Student: The target is a Single Cache domain 2-containing protein from Rugamonas: MATGRRSALRRLMLAAAALAPALPLSAAPATTADNGTAERTLALVRRAVAHLQQVGPQRAFADFSDPRGAFVDGTLYIAVNDAVSGVNLAHGLTPKVVGNSLLELQDSDGVFVIKKLIAVGNSPNHRGWIEYKWPHPLSHQWQRKRAYTERVGGVLVTSGYFP

The starting nanobody, numbered sequentially along its chain, is: EVQLLESGGGLVQPGGSLRLSCAASGRTPSIYRMGWFRQAPGKGREFVATILEVRGRTYYGDSVKGRFTISRDNSKNTAYLQMNSLRAEDTAVYYCAADTSAVIIMRDPNDADYWGQGTQVTVSS

All structures and binding effects discussed here are inferred by computation, not observed in experiments.

What happens with valine 54 to tryptophan in the binder's CDR2, plus valine 103 to alanine in CDR3?

Tutor: Val54 rests against the target's Ser108 and Trp142, and Val103 against its Val97, Leu102 and Trp134. The variant badly underperforms in silico, so the starting design remains our reference. No reliable binding pose emerges. Tryptophan may crowd one site, or alanine may underfill the other.

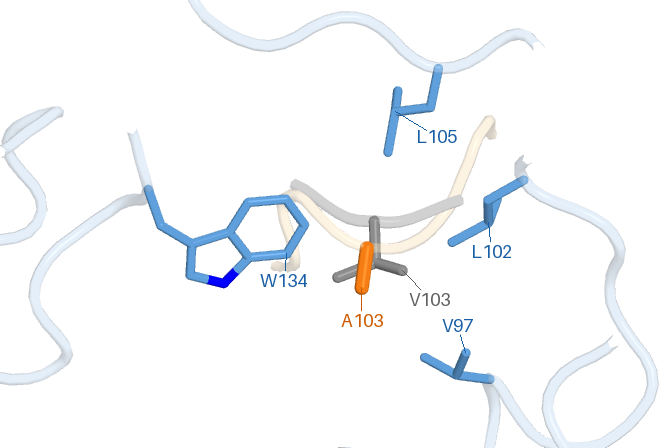
Valine 103 to alanine, with the old side chain gray, the new one orange, and target residues Val97, Leu102 and Trp134 blue. Only one of the repeated predictions is pictured each time, with dashes for its possible hydrogen bonds; the description keeps to bonds found in a majority of the models.

Student: What about leucine 52 to methionine in CDR2, with alanine 102 to glycine in CDR3?

Tutor: Leu52 has no consistent partner, while Ala102 touches the target's Pro135. This pair is predicted to boost binding greatly and becomes the reference. The pose shifts: Met52 and the binder's Tyr32 now meet target Trp142, and Gly102 only grazes Pro135 and Trp142. Binder Tyr59 gains a hydrogen bond to the target's Glu104 backbone. Val103 trades target Leu102 for Thr94, and Val54 leaves Trp142. Flexible methionine and tiny glycine may let the loops settle around that tryptophan, though their contributions cannot be separated.

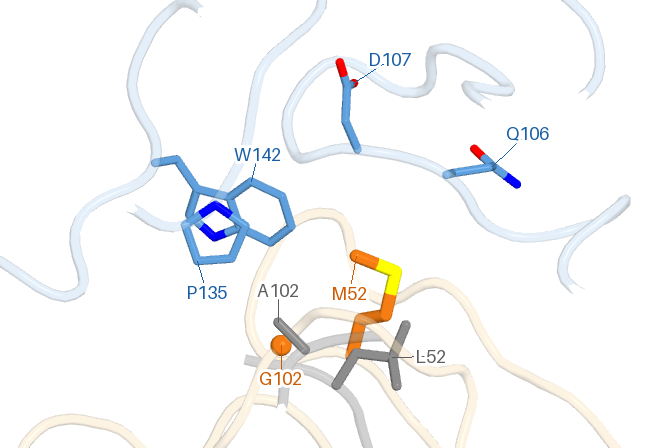
Leucine 52 to methionine and alanine 102 to glycine, near target Gln106, Asp107, Pro135 and Trp142.

Student: How does arginine 57 to lysine fare in CDR2?

Tutor: Arg57 lies against the target's Gln106. The lysine variant is a better predicted binder and takes over as the reference. Lys57 keeps that contact, while the binder's Arg55 goes from packing on target Ser108 to hydrogen bonding with the backbone of Asp107 and Ser108. Lysine's slimmer tip may give its neighbor room while preserving the positive charge.

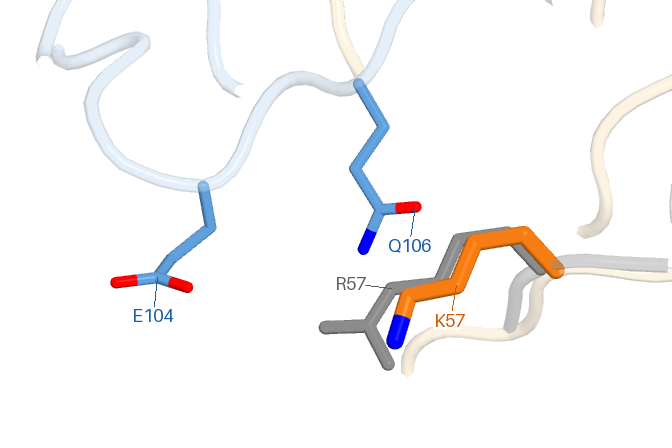
Arginine 57 to lysine, beside target Glu104 and Gln106.

Student: And valine 103 to glutamine with isoleucine 104 to valine, both in CDR3?

Tutor: Val103 now sits against the target's Thr94, Trp134 and Pro135, and Ile104 against its Lys96 and Val97. The variant outperforms the reference in silico, so both mutations are carried forward. Gln103 hydrogen bonds to target His91 and Thr94 while still packing on Thr94 and Trp134. Val104 keeps isoleucine's partners, and binder Ser30 gains a hydrogen bond to the target's His140 backbone. Glutamine's amide plausibly satisfies polar groups that valine cannot, although the change at 104 may also contribute.

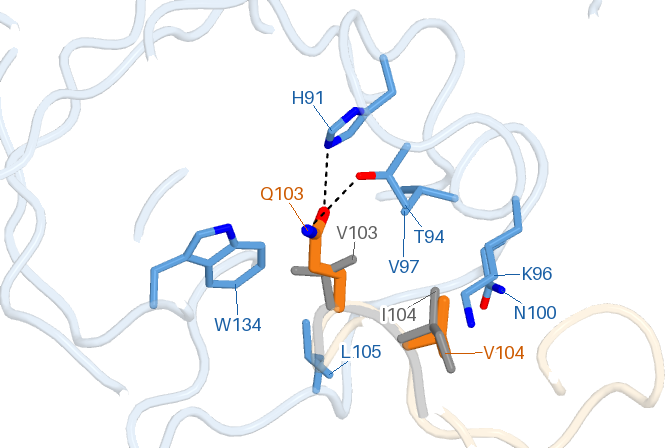
Valine 103 to glutamine and isoleucine 104 to valine, among target His91, Thr94, Lys96, Val97 and Trp134.

Student: Suppose CDR3 takes aspartate 111 to glutamate and aspartate 113 to glycine.

Tutor: Asp111 hydrogen bonds to the target's Asn100 and, through backbone, to its Lys96. Asp113 forms a salt bridge with that lysine. The pair is predicted to diminish binding and is dropped. Glu111 keeps both bonds, but Gly113 cannot form the bridge. Despite some new contacts, including a hydrogen bond to target Trp134, Gln103 loses its bonds to His91 and Thr94, and Val104 slips off Lys96. Removing the charge may unsettle the whole loop.

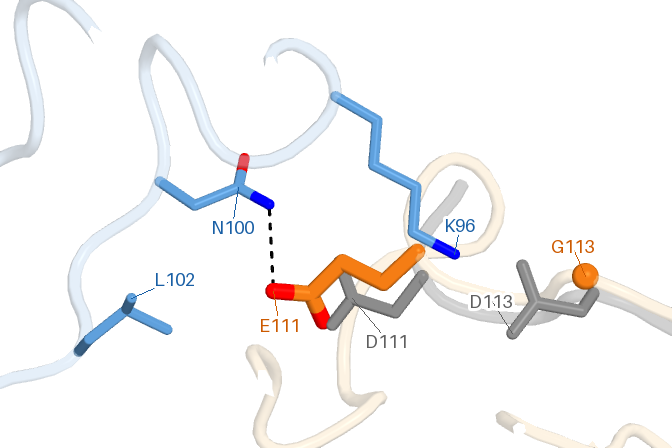
Aspartate 111 to glutamate and aspartate 113 to glycine, near target Lys96, Asn100 and Leu102.

Student: What do valine 54 to isoleucine and, in CDR3, serine 101 to asparagine do?

Tutor: Val54 contacts the target's Ser108, and Ser101 just brushes its Thr94, Lys96 and Pro135. The result is a poorer predicted binder, so the reference stands. Ile54 stays on Ser108 and Asn101 presses against Lys96, but Gln103 stops packing on Thr94. The larger residue at 101 may nudge CDR3 aside, though isoleucine could share responsibility.

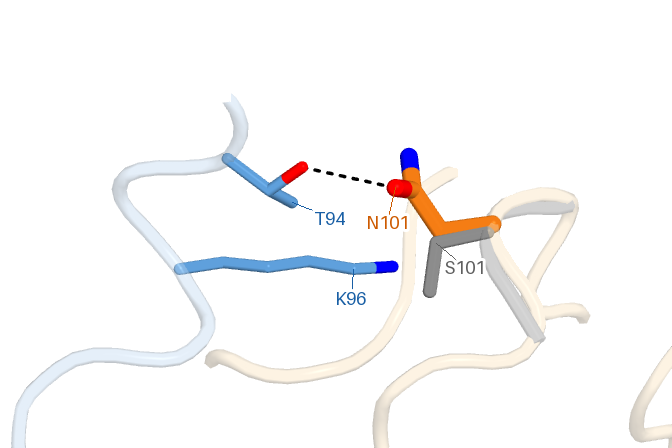
Serine 101 to asparagine, beside target Thr94 and Lys96.

Student: How about serine 30 to proline in CDR1, with aspartate 111 to asparagine?

Tutor: Ser30 hydrogen bonds to the target's His140 backbone, and Asp111 to its Lys96 and Asn100. Predicted binding is essentially unchanged, and we keep the reference. Pro30 replaces the hydrogen bond with packing on His140, and Asn111 retains both bonds. That suggests position 111 does not depend on its charge.

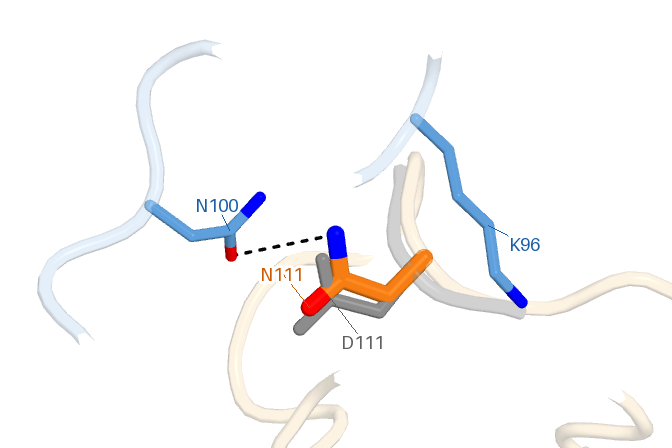
Aspartate 111 to asparagine, beside target Lys96 and Asn100.

Student: What does tyrosine 32 to proline do in CDR1?

Tutor: Tyr32 lies against the target's Pro135 and Trp142 and hydrogen bonds to its His140 backbone. This mutation is predicted to diminish binding sharply and is discarded. Pro32 makes no lasting contact. Binder Pro29 and Ser30 also lose His140, and Met52 loses Trp142, with little gained elsewhere. The tyrosine probably anchors this side of the interface, and proline may distort the loop too.

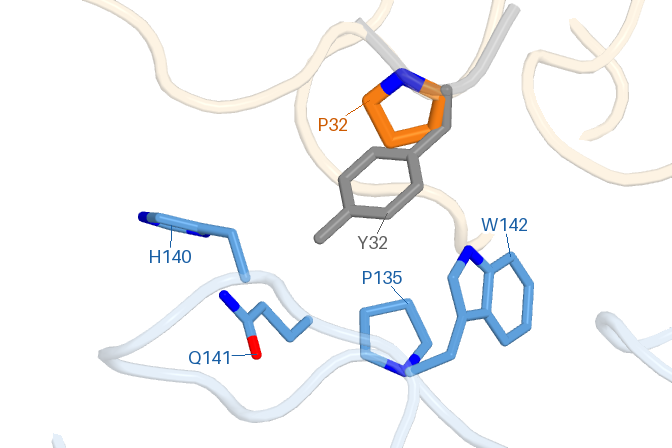
Tyrosine 32 to proline, facing target Pro135, His140 and Trp142.

Student: And glutamine 103 to histidine with valine 104 to arginine?

Tutor: Gln103 engages the target's His91, Thr94 and Trp134, while Val104 covers its Lys96 and Val97. In silico, the variant falls far short of the reference, which stays. No dependable pose is found. Histidine's ring may miss glutamine's hydrogen bonds, and arginine would bring bulk and positive charge next to Lys96.

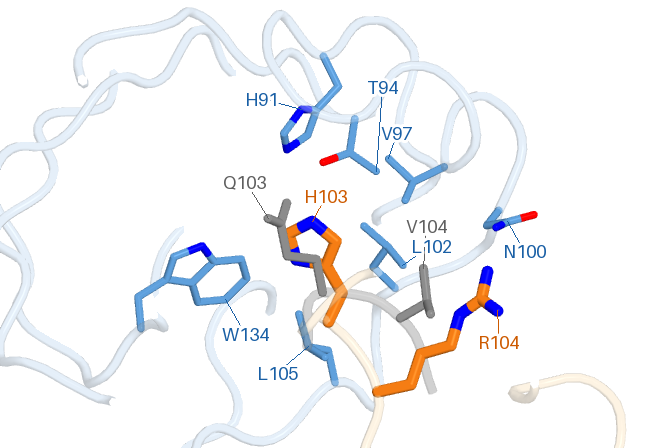
Glutamine 103 to histidine and valine 104 to arginine, near target His91, Thr94, Val97 and Trp134.

Student: What follows from tyrosine 32 to phenylalanine, plus aspartate 99 to leucine in CDR3?

Tutor: Tyr32 touches the target's Pro135, His140 and Trp142, and Asp99 forms another salt bridge to its Lys96. This is a much poorer predicted binder, and neither mutation is kept. Its placement is uncertain. Phenylalanine lacks the hydrogen-bonding hydroxyl and leucine lacks the charge, so either loss could matter.

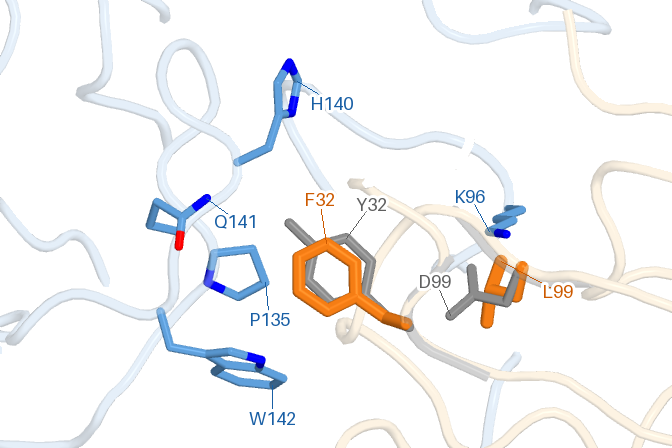
Tyrosine 32 to phenylalanine and aspartate 99 to leucine, overlaid on the reference pose near target Lys96, Pro135, His140 and Trp142.

Student: Take arginine 55 to proline in CDR2, with serine 101 to glycine.

Tutor: Arg55 hydrogen bonds to the target's Gln106 and the backbone of Asp107 and Ser108, and packs on Asp109. Ser101 makes only glancing contacts. The variant underperforms heavily in silico and is set aside. It has no convincing pose. Proline cannot supply arginine's hydrogen bonds, and glycine might loosen CDR3.

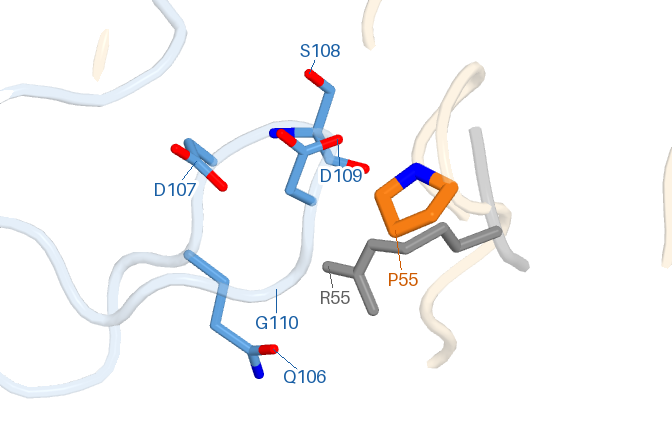
Arginine 55 to proline, along the target loop from Gln106 to Gly110.

Student: What about tyrosine 59 to tryptophan in CDR2?

Tutor: Tyr59 hydrogen bonds to the target's Glu104 backbone. The variant performs about as well in silico, leaving the reference in place. Trp59 only skims Glu104, so that bond seems dispensable, at least with another aromatic residue here.

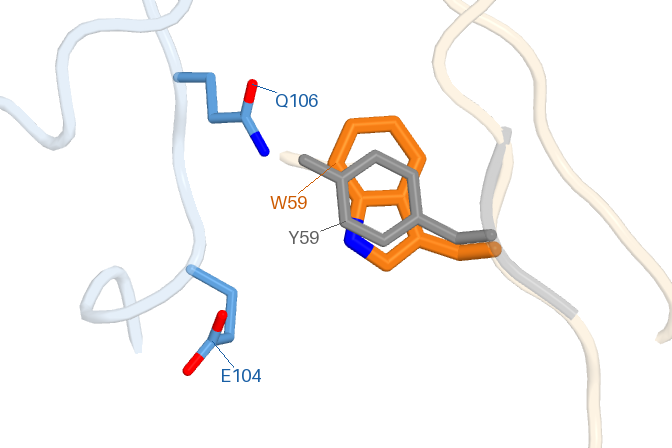
Tyrosine 59 to tryptophan, near target Glu104 and Gln106.

Student: And valine 54 to threonine?

Tutor: Val54 leans on the target's Ser108. Predicted binding holds roughly steady, so valine stays. Thr54 lightly touches Ser108 and Trp142, while binder Met52 loses its Trp142 contact. Threonine has nearly valine's shape, suggesting that size counts for more than hydrophobicity here.

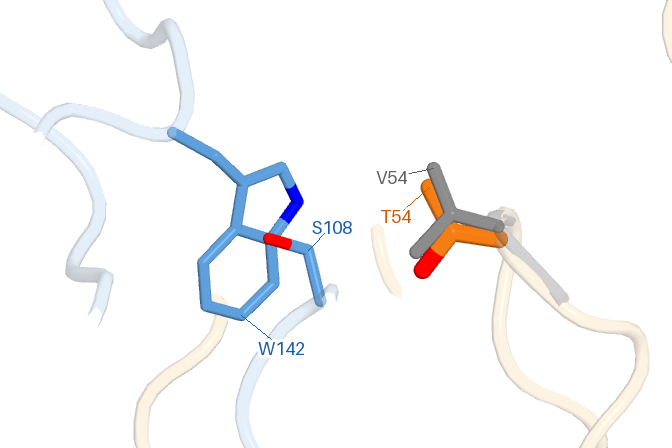
Valine 54 to threonine, near target Ser108 and Trp142.

Student: How do serine 101 to tryptophan and glycine 102 to leucine fare?

Tutor: Ser101 grazes the target's Thr94, Lys96 and Pro135, and Gly102 its Pro135 and Trp142. Together the mutations are predicted to diminish binding severely, and the reference is retained. No trustworthy pose results. Sparse contact need not mean spare room, and this stretch may be too close to the target for large side chains.

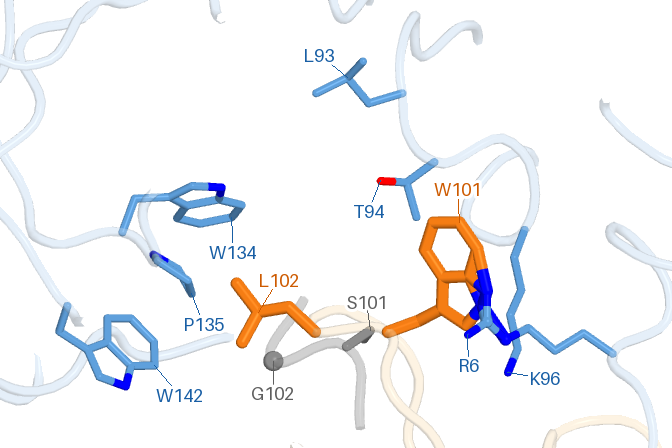
Serine 101 to tryptophan and glycine 102 to leucine, near target Thr94, Lys96, Trp134, Pro135 and Trp142.

Student: What happens with lysine 57 to tyrosine?

Tutor: Lys57 packs against the target's Gln106. Tyrosine makes a far poorer predicted binder, so lysine remains. Without a reliable pose, contacts cannot explain this. A rigid, neutral ring may suit this acidic target loop less than a flexible, positive side chain does.

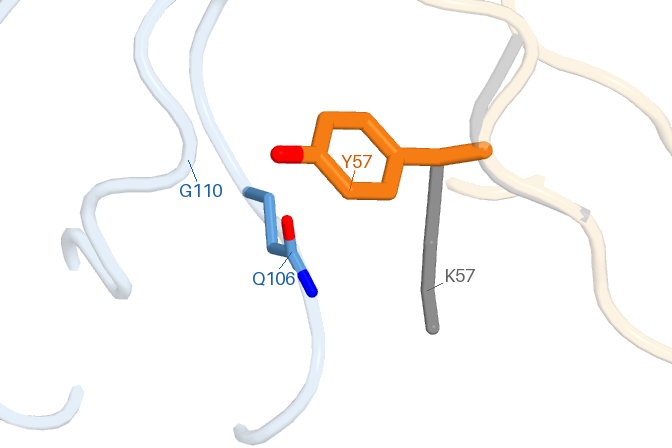
Lysine 57 to tyrosine, overlaid on the reference pose near target Gln106 and Gly110.

Student: And arginine 55 to glycine with serine 101 to aspartate?

Tutor: Arg55 grips the target from Gln106 to Asp109, while Ser101 sits lightly by its Lys96. The variant underperforms by a wide margin in silico and is not adopted. Asp101 forms a salt bridge with Lys96 and Met52 reaches target Asp107, but Gly55 has no stable contact and Gln103 again loses its packing on Thr94. The new bridge apparently cannot offset those losses.

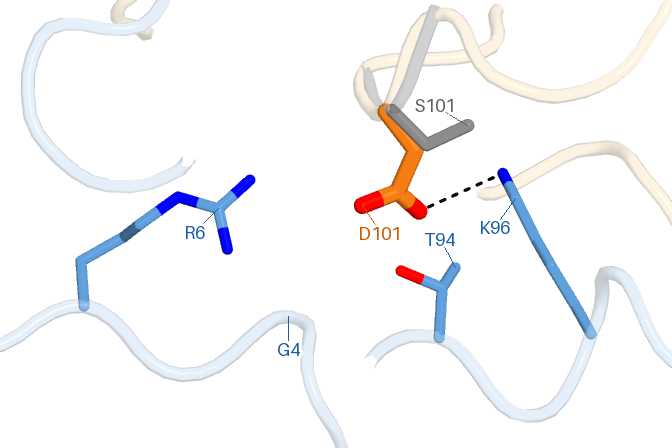
Serine 101 to aspartate, near target Thr94 and Lys96.

Student: Which design comes out best overall?

Tutor: The one combining Met52, Lys57, Gly102, Gln103 and Val104. It is a far better predicted binder than the starting design, with a confidently modelled interface: EVQLLESGGGLVQPGGSLRLSCAASGRTPSIYRMGWFRQAPGKGREFVATIMEVRGKTYYGDSVKGRFTISRDNSKNTAYLQMNSLRAEDTAVYYCAADTSGQVIMRDPNDADYWGQGTQVTVSS

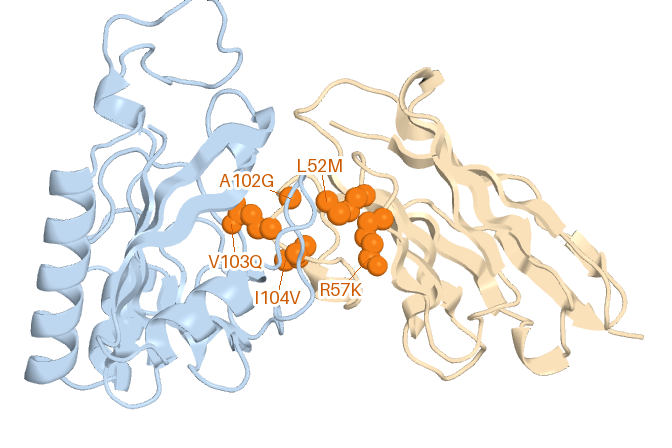
The final complex, with the target pale blue, the binder pale orange, and side chains that differ from the start as orange spheres.

Student: So what does this target want from a binder?

Tutor: The predictions favor three contact regions. At the target's Pro135, His140 and Trp142, they favor tyrosine at binder position 32, with flexible methionine at 52 and glycine at 102. Along its Gln106 to Asp109 loop, they favor arginine at 55 for hydrogen bonding and lysine at 57. Around its His91, Thr94, Lys96 and Val97, they favor glutamine at 103, a compact hydrophobic residue at 104, and aspartates at 99 and 113 to pair with the lysine.

Positions 30, 54, 59 and 111 tolerate the particular swaps to proline, threonine, tryptophan and asparagine, respectively. The clearest things to avoid are proline at 32 and tyrosine at 57. The predictions also discourage bulk at 54, 101 and 102, positive charge at 104, and removing Arg55 or either bridging aspartate, though that evidence comes from paired mutations.